# Mutations in a minibinder against an Actinomadura I36 protein

Target, a peptidase inhibitor family I36 protein from Actinomadura: MRPIRAITRTAIARTAVTCAVVISVGAAMSTTAHAGTPDGEVQRQVATQIAAHGGTQTGPGEITYRNGAVKLIIPSARQAATCPGGWYCFFQYSNYRGRMLQFQDCGGDQFLGDYGFRNYTTSWQNHTGHTVEVFDEDVQPWKLLWTEHPTTEAVSVGTEADNRADFFTTYCA

Starting binder, 64 residues: QLPPFKVTPEDDAEFERIFDQVEDQAAADGADDATLDDLLKAANKQLNAYLDRKYGPSWRIRNQ

The two are predicted to dock like this:
Amino acid sequence: MRPIRAITRTAIARTAVTCAVVISVGAAMSTTAHAGTPDGEVQRQVATQIAAHGGTQTGPGEITYRNGAVKLIIPSARQAATCPGGWYCFFQYSNYRGRMLQFQDCGGDQFLGDYGFRNYTTSWQNHTGHTVEVFDEDVQPWKLLWTEHPTTEAVSVGTEADNRADFFTTYCA
Amino acid sequence: QLPPFKVTPEDDAEFERIFDQVEDQAAADGADDATLDDLLKAANKQLNAYLDRKYGPSWRIRNQ
């Protein structure tokens, strides 16, 4: 999936000049409201994610899983996001940018691939009292990539761990 | 415990510049969505290099 801000900024800059045809190509609502807009791109990504991994859309760019215990946030802007208090979050890009996959529950193993996030994490924020151990399952024995101590974060997981996370174990406080 | 590493507004602006550069070049090259995704993922190396230059490699330890 492409970042919304990057595509929107580039696409808007290229199409703004042809407003007589492109902007008003067909009804304004059919081409201007949907094509090339941040909200339209976010909605397309939500539909793709649900088709591939299920879940229920519960807001703009928000898909909810497991009765609210897991959410995927597809951003309409490219600035850094903040993991909500009481959640631990995995991010697509460094500096808390891109898609954010957030979890509330502790205990047991959870798999990032269930939400399209396998081998995809580059930064994280743990805004809980839990400890999270994150693993690469593609090697034997399973490799511990990093530990998320309570109320900590990492702006980057570093080159060795980047895009390797498959599953994690969460220990309740 | 060590204090958490926090990026400054100056760091955040540099991250924006790196992302913008990758996006502009990808658009100029006519990259498809999958290629753009790969390029943005690779931009992490540039962000890491920037942080290493500015803070030395110890910034990773402070985040743990």
């Amino acid at each position: 999936m492409r970042p919304i801000r990057a595509i929107t900024r580039t696409a808007i800059a290229r199409t703004a000049v042809t407003c007589a045809v492109v902007i008003s190509v067909g009804a304004a609502m059919s081409t201007t409201a949907h094509a090339g807009t941040p909200d339209g791109e976010v909605q397309r990504q939500v539909a793709t994610q649900i088709a591939a991994h299920g879940g229920t859309q519960t807001g703009p760019g928000e898909i909810t899983y497991r009765n609210g215990a897991v959410k995927l946030i597809i951003p309409s802007a490219r600035q850094a996001a903040t993991c909500p208090g009481g959640w631990y979050c995995f991010f697509q890009y460094s500096n808390y940018r891109g898609r954010m996959l957030q979890f509330q529950d502790c205990g047991g193993d959870q798999f990032l691939g269930d939400y399209g996030f396998r081998n995809y994490t580059t930064s994280w924020q743990n805004h809980t009292g839990h400890t999270v151990e994150v693993f690469d399952e593609d090697v034997q024995p399973w490799k511990l990539l990093w530990t998320e101590h309570p109320t900590t974060e990492a702006v980057s997981v570093g080159t060795e761990a980047d895009n390797r996370a498959d599953f994690f174990t969460t220990y309740c406080a | 415990q060590l204090p958490p590493f926090k990026v400054t507004p100056e760091d955040d602006a540099e991250f924006e510049r790196i992302f913008d550069q990758v996006e502009d070049q990808a658009a100029a090259d006519g990259a498809d969505d999958a290629t753009l995704d790969d390029l943005l993922k690779a931009a992490n190396k540039q962000l890491n290099a920037y942080l290493d230059r500015k803070y030395g490699p110890s910034w990773r330890i402070r985040n743990q």

The target site was mostly loop, including Q92 to R97, V155, S156, D162, N163 and R78, with strand residues T122, E153 and A154. All structures and binding outcomes here were computed, and none was tested experimentally. The starting binder could not be placed on the target with confidence.

Step 1. N44D was predicted to improve on the start and became the running best. The model now settled on a pose, with D44 in the binder's second helix hydrogen bonding to target S94 and S156 and lying against T122. The carboxylate probably suited these serines well enough to offset the like charge of nearby target D162.

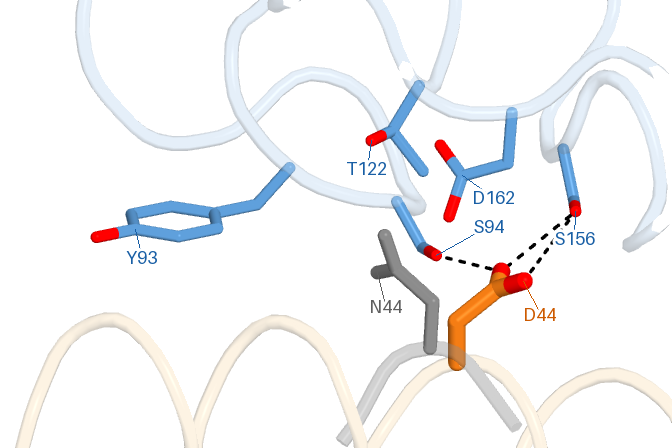
N44D beside target S94, T122, S156 and D162, with the old side chain gray, the new one orange and target residues blue. Only one of the repeated predictions is pictured each time, with dashes for its possible hydrogen bonds; some don't hold up in repeat predictions, and the text doesn't count them.

Step 2. The F19Y variant was predicted to bind worse and was dropped. In the first helix, F19 had rested against target Y93, S94 and R97. Tyrosine hydrogen bonded to the S94 backbone but left Y93, and the binder shifted, breaking the bond from D44 to target S156.

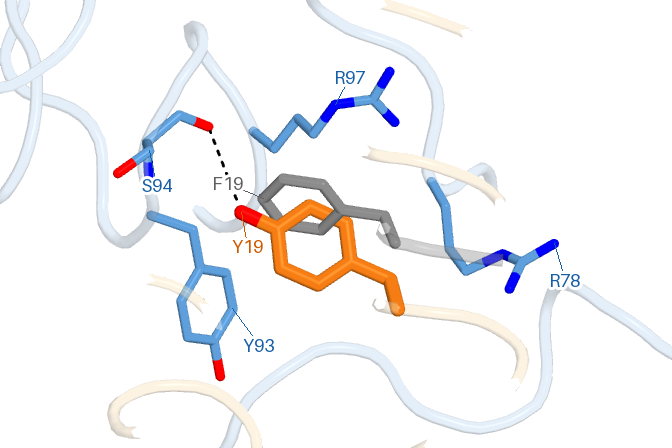
F19Y with target R78, Y93, S94 and R97.

Step 3. Incorporating D24S was expected to reduce affinity, so D24 stayed. This first-helix aspartate had formed a salt bridge with target R78, whereas serine found no lasting partner and the pose moved. Losing the charge pair was the likely cost.

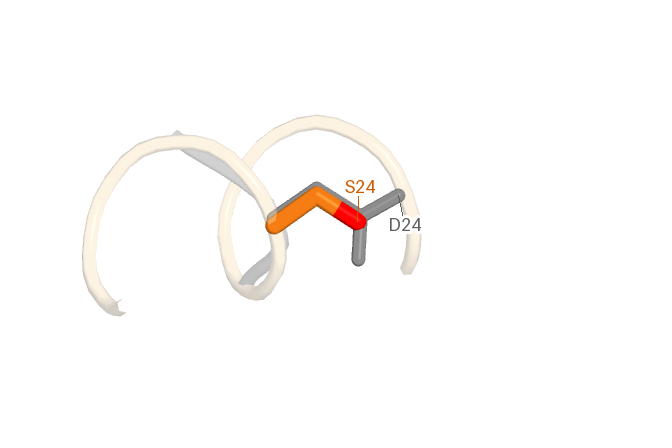
D24S, with the old binder laid onto the new pose and no target residue near enough to draw.

Step 4. Introducing N63H lowered predicted affinity, and it was set aside. N63, in the C-terminal loop, had hydrogen bonded to the backbone of target E153. Histidine held no stable contact, perhaps fitting that backbone less well than an amide, and the shifted binder also lost the bridge from D24 to target R78.

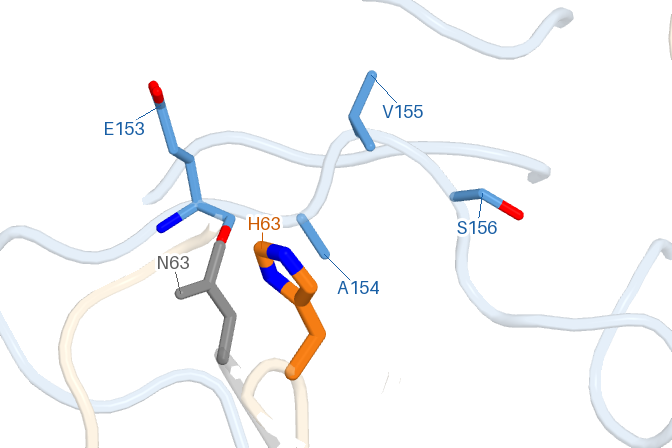
N63H near target E153 to S156, with the old binder laid onto the new pose.

Step 5. For predicted binding, K41R was beneficial, and it joined the running best. Like lysine, this second-helix arginine lay against target Y93 and hydrogen bonded to T122, N163 and the Q92 backbone, though it gave up the bond to Y120. The gain may have arisen elsewhere, as binder F5, V7 and D12 picked up target V155, N95 and R97, respectively.

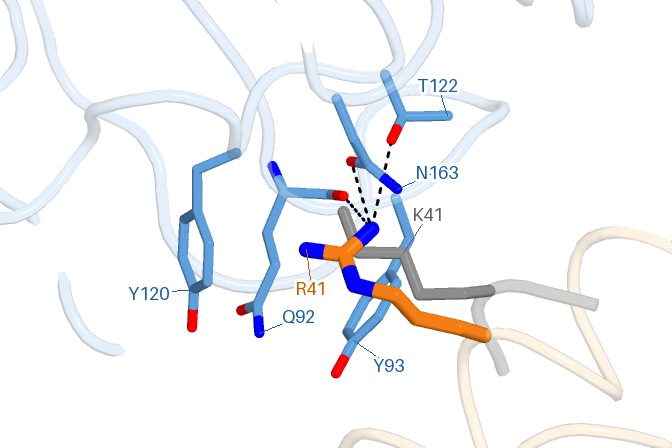
K41R among target Q92, Y93, Y120, T122 and N163.

Step 6. Against the running best, F15K was predicted to be far worse and was rejected. F15, in the first helix, had covered target S94, N95 and R97. With lysine the model found no reliable placement, suggesting that the ring was an anchor.

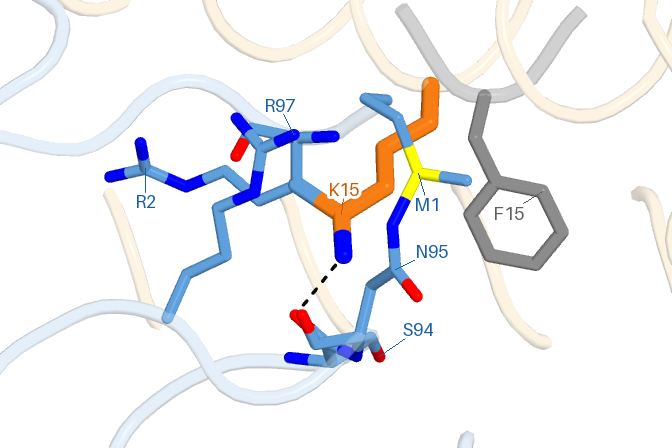
F15K with target M1, R2, S94, N95 and R97.

Step 7. The F15E variant was also predicted to bind far worse and was discarded. Glutamate could in principle have paired with target R97, yet the pose again became uncertain. With either charge giving this result, loss of the aromatic surface was the simplest explanation.

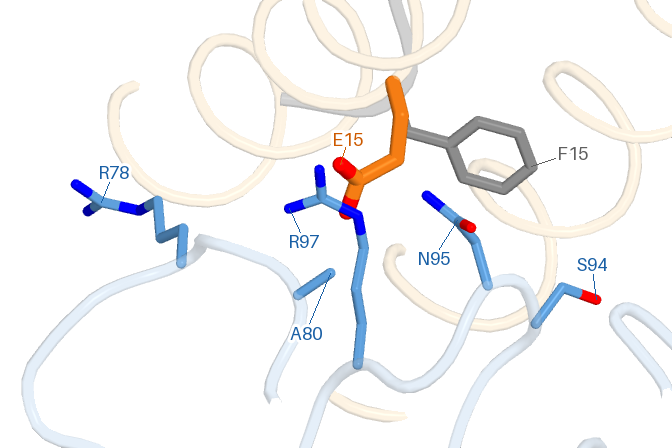
F15E laid onto the earlier pose, near target R78, S94, N95 and R97.

Step 8. Incorporating L51F was expected to cut affinity sharply, so leucine remained. L51, in the second helix, had only grazed target V155, and phenylalanine made no persistent contact. The binder moved and its N-terminal loop lost target E153, N95 and V155, possibly because the larger ring disturbed the binder's own packing.

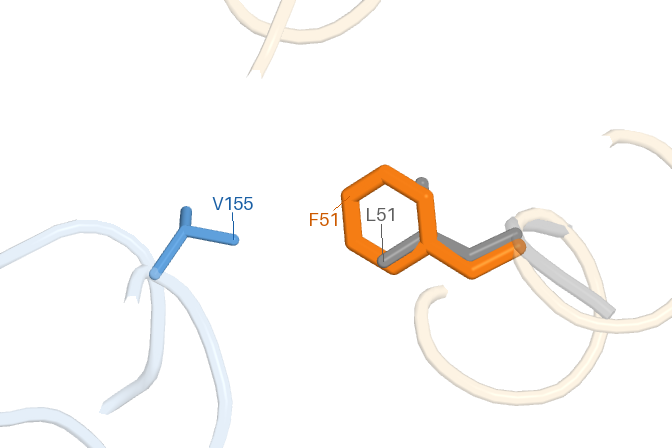
L51F near target V155, with the old binder laid onto the new pose.

Step 9. Introducing R41L greatly lowered predicted affinity, and it was not kept. Leucine still touched target Y93 but could not replace arginine's hydrogen bonds to Q92, T122 and N163. This spot appeared to need a polar tip.

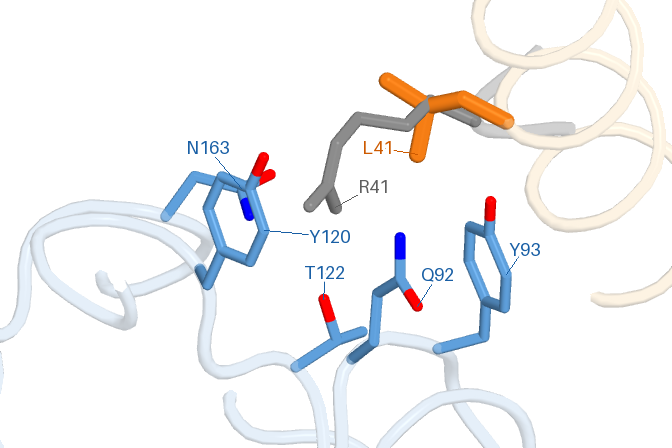
R41L among target Q92, Y93, Y120, T122 and N163.

Step 10. For predicted binding, D44F was severely detrimental and was dropped. D44 had hydrogen bonded to both the side chain and backbone of target S94, and phenylalanine left no trustworthy pose. Since the original asparagine had given none either, the carboxylate itself seemed to matter.

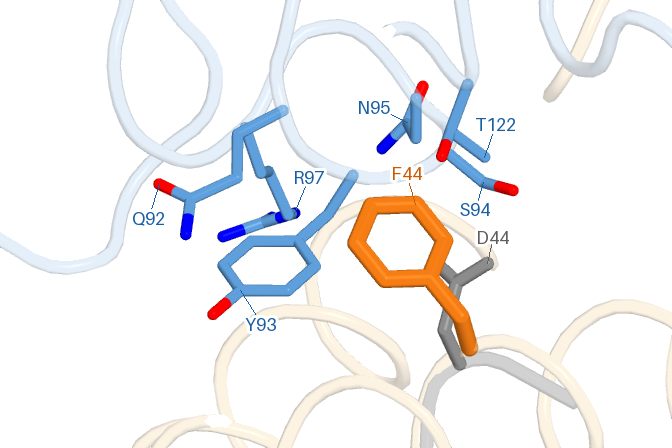
D44F laid onto the earlier pose, beside target Q92 to N95, R97 and T122.

Step 11. Against the running best, now carrying R41, F19Y was again predicted to be worse and was rejected. Tyrosine stayed against target R97 but lost Y93, as in step 2. The added hydroxyl probably kept the ring from seating there.

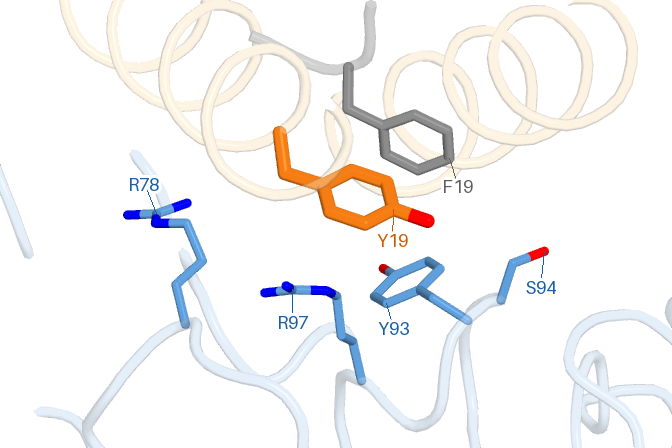
F19Y beside target R78, Y93, S94 and R97.

Step 12. The V7M variant was predicted to bind far better and became the running best. In the N-terminal loop, V7 had touched target N95 and V155, while the longer methionine lay along N95 and R97. The binder shifted, bringing F15 to target R78, D37 to Y120 and K45 to N163, though K6 lost its salt bridge to target E153. The benefit may have come from this reseating as much as from methionine's reach.

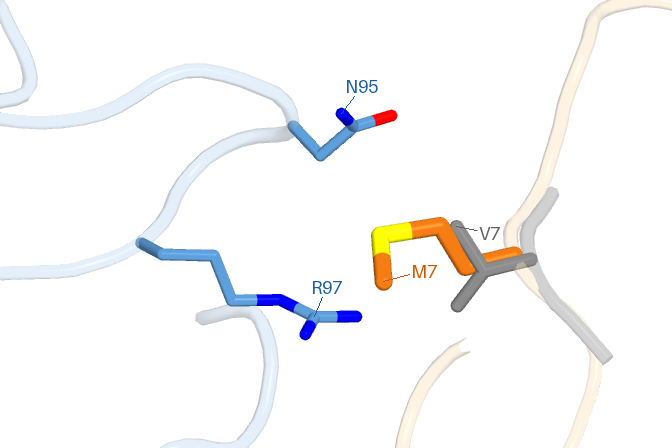
V7M with target N95 and R97, the old binder laid onto the new pose.

Step 13. Incorporating Q64N was expected to leave affinity about the same, and Q64 stayed. The terminal glutamine had touched target A154 and bonded to the S156 backbone, whereas asparagine bonded to the T151 and E153 backbones. In the shifted pose, binder N63 also changed partners, so the tail apparently traded comparable contacts.

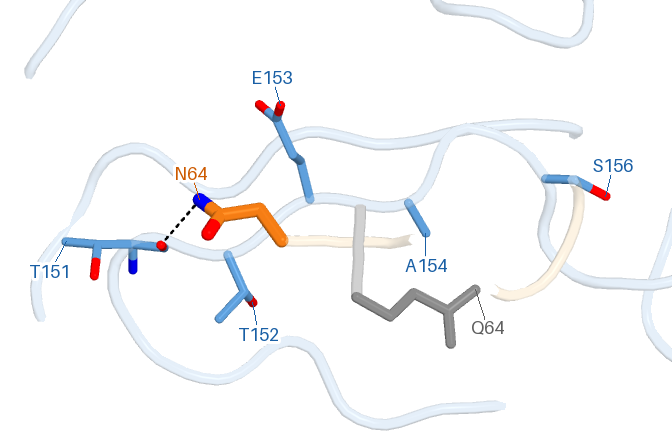
Q64N along target T151 to A154 and S156.

Step 14. Introducing R60L lowered predicted affinity steeply, and it was discarded. R60, in the third helix, had leaned on target S156, while leucine met G158. The pose changed, pulling binder M7 and F15 off target R97 and F15 off R78. These distant losses may explain more than the local swap.

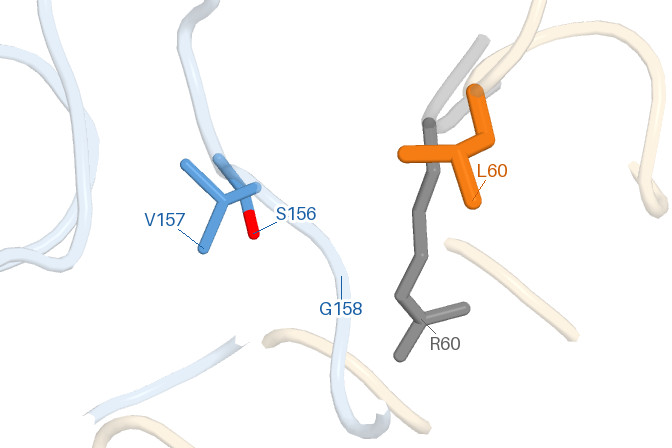
R60L near target S156, V157 and G158, with the old binder laid onto the new pose.

Step 15. For predicted binding, R41N was roughly neutral, and R41 was retained. By now arginine only rested against target N163, and asparagine hydrogen bonded to that residue. This fitted a preference for polarity over a particular charge, although leucine had been tried in an earlier pose.

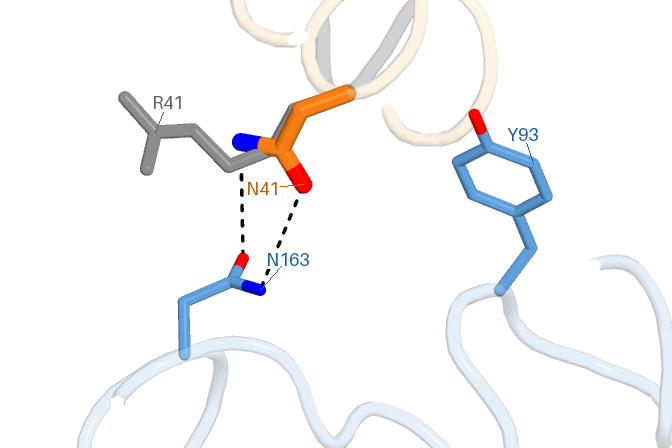
R41N with target Y93 and N163.

Step 16. Against the running best, E16Y was predicted to be about equivalent and was not adopted. Both side chains lay against target R78 from the first helix. Glutamate had formed no salt bridge there, which may be why its charge was dispensable.

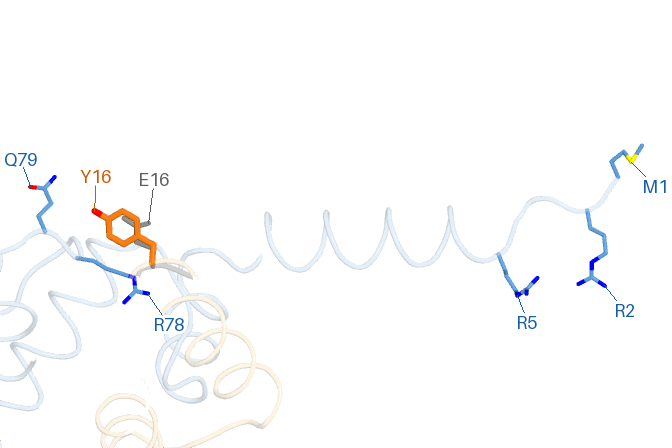
E16Y near target M1, R2, R5, R78 and Q79.

Step 17. The E23S variant was predicted to bind much the same, so E23 stayed. This first-helix glutamate had formed salt bridges with target R9 and R78, while serine hydrogen bonded to R78 in a shifted pose. The contacts did not explain why losing the bridges cost so little.

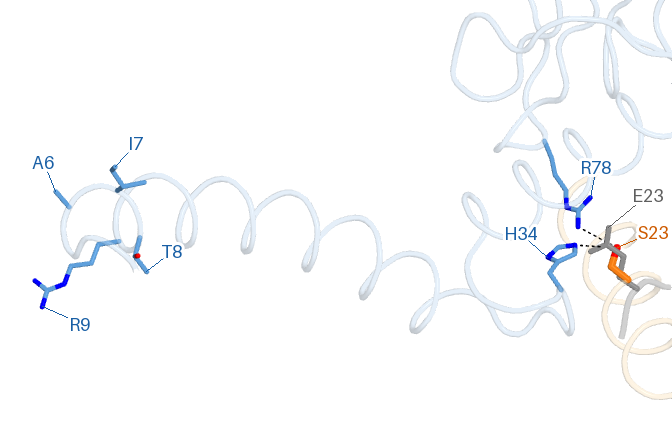
E23S near target A6 to R9, H34 and R78.

The best design overall came from step 12 and carried N44D, K41R and V7M. Its modelled interface was confident, and it was predicted to bind far better than the start.

Final binder: QLPPFKMTPEDDAEFERIFDQVEDQAAADGADDATLDDLLRAADKQLNAYLDRKYGPSWRIRNQ

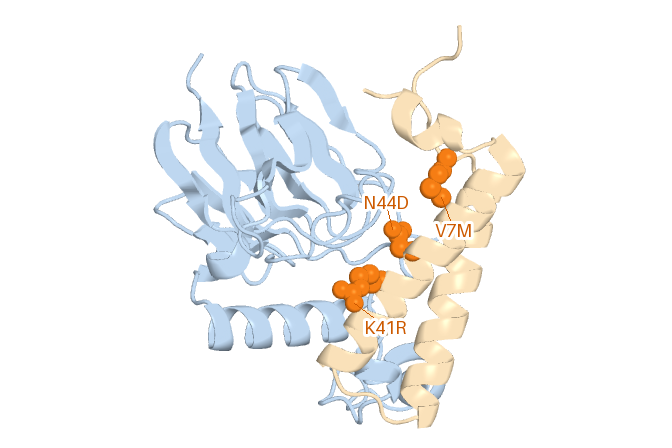
The final complex, with the target pale blue, the binder pale orange and side chains that differ from the start as orange spheres.

The predictions favored a binder built around the target's Y93 to R97 loop: aspartate at binder position 44 to hydrogen bond with target S94, phenylalanines at 15 and 19 against target R78, R97 and Y93, and methionine at 7 along target N95 and R97. Binder position 41 suited a polar residue facing target N163. Near the target's E153 to S156 stretch, they favored keeping binder L51, R60 and N63. Acidic binder residues complemented target R78, with D24 mattering in an early pose, while E16 and E23 later proved replaceable.

The changes to avoid, by these predictions, were a charge at binder position 15, a hydroxyl on the ring at 19, hydrophobic replacements at 41, 44 or 60, and a bulky ring at 51.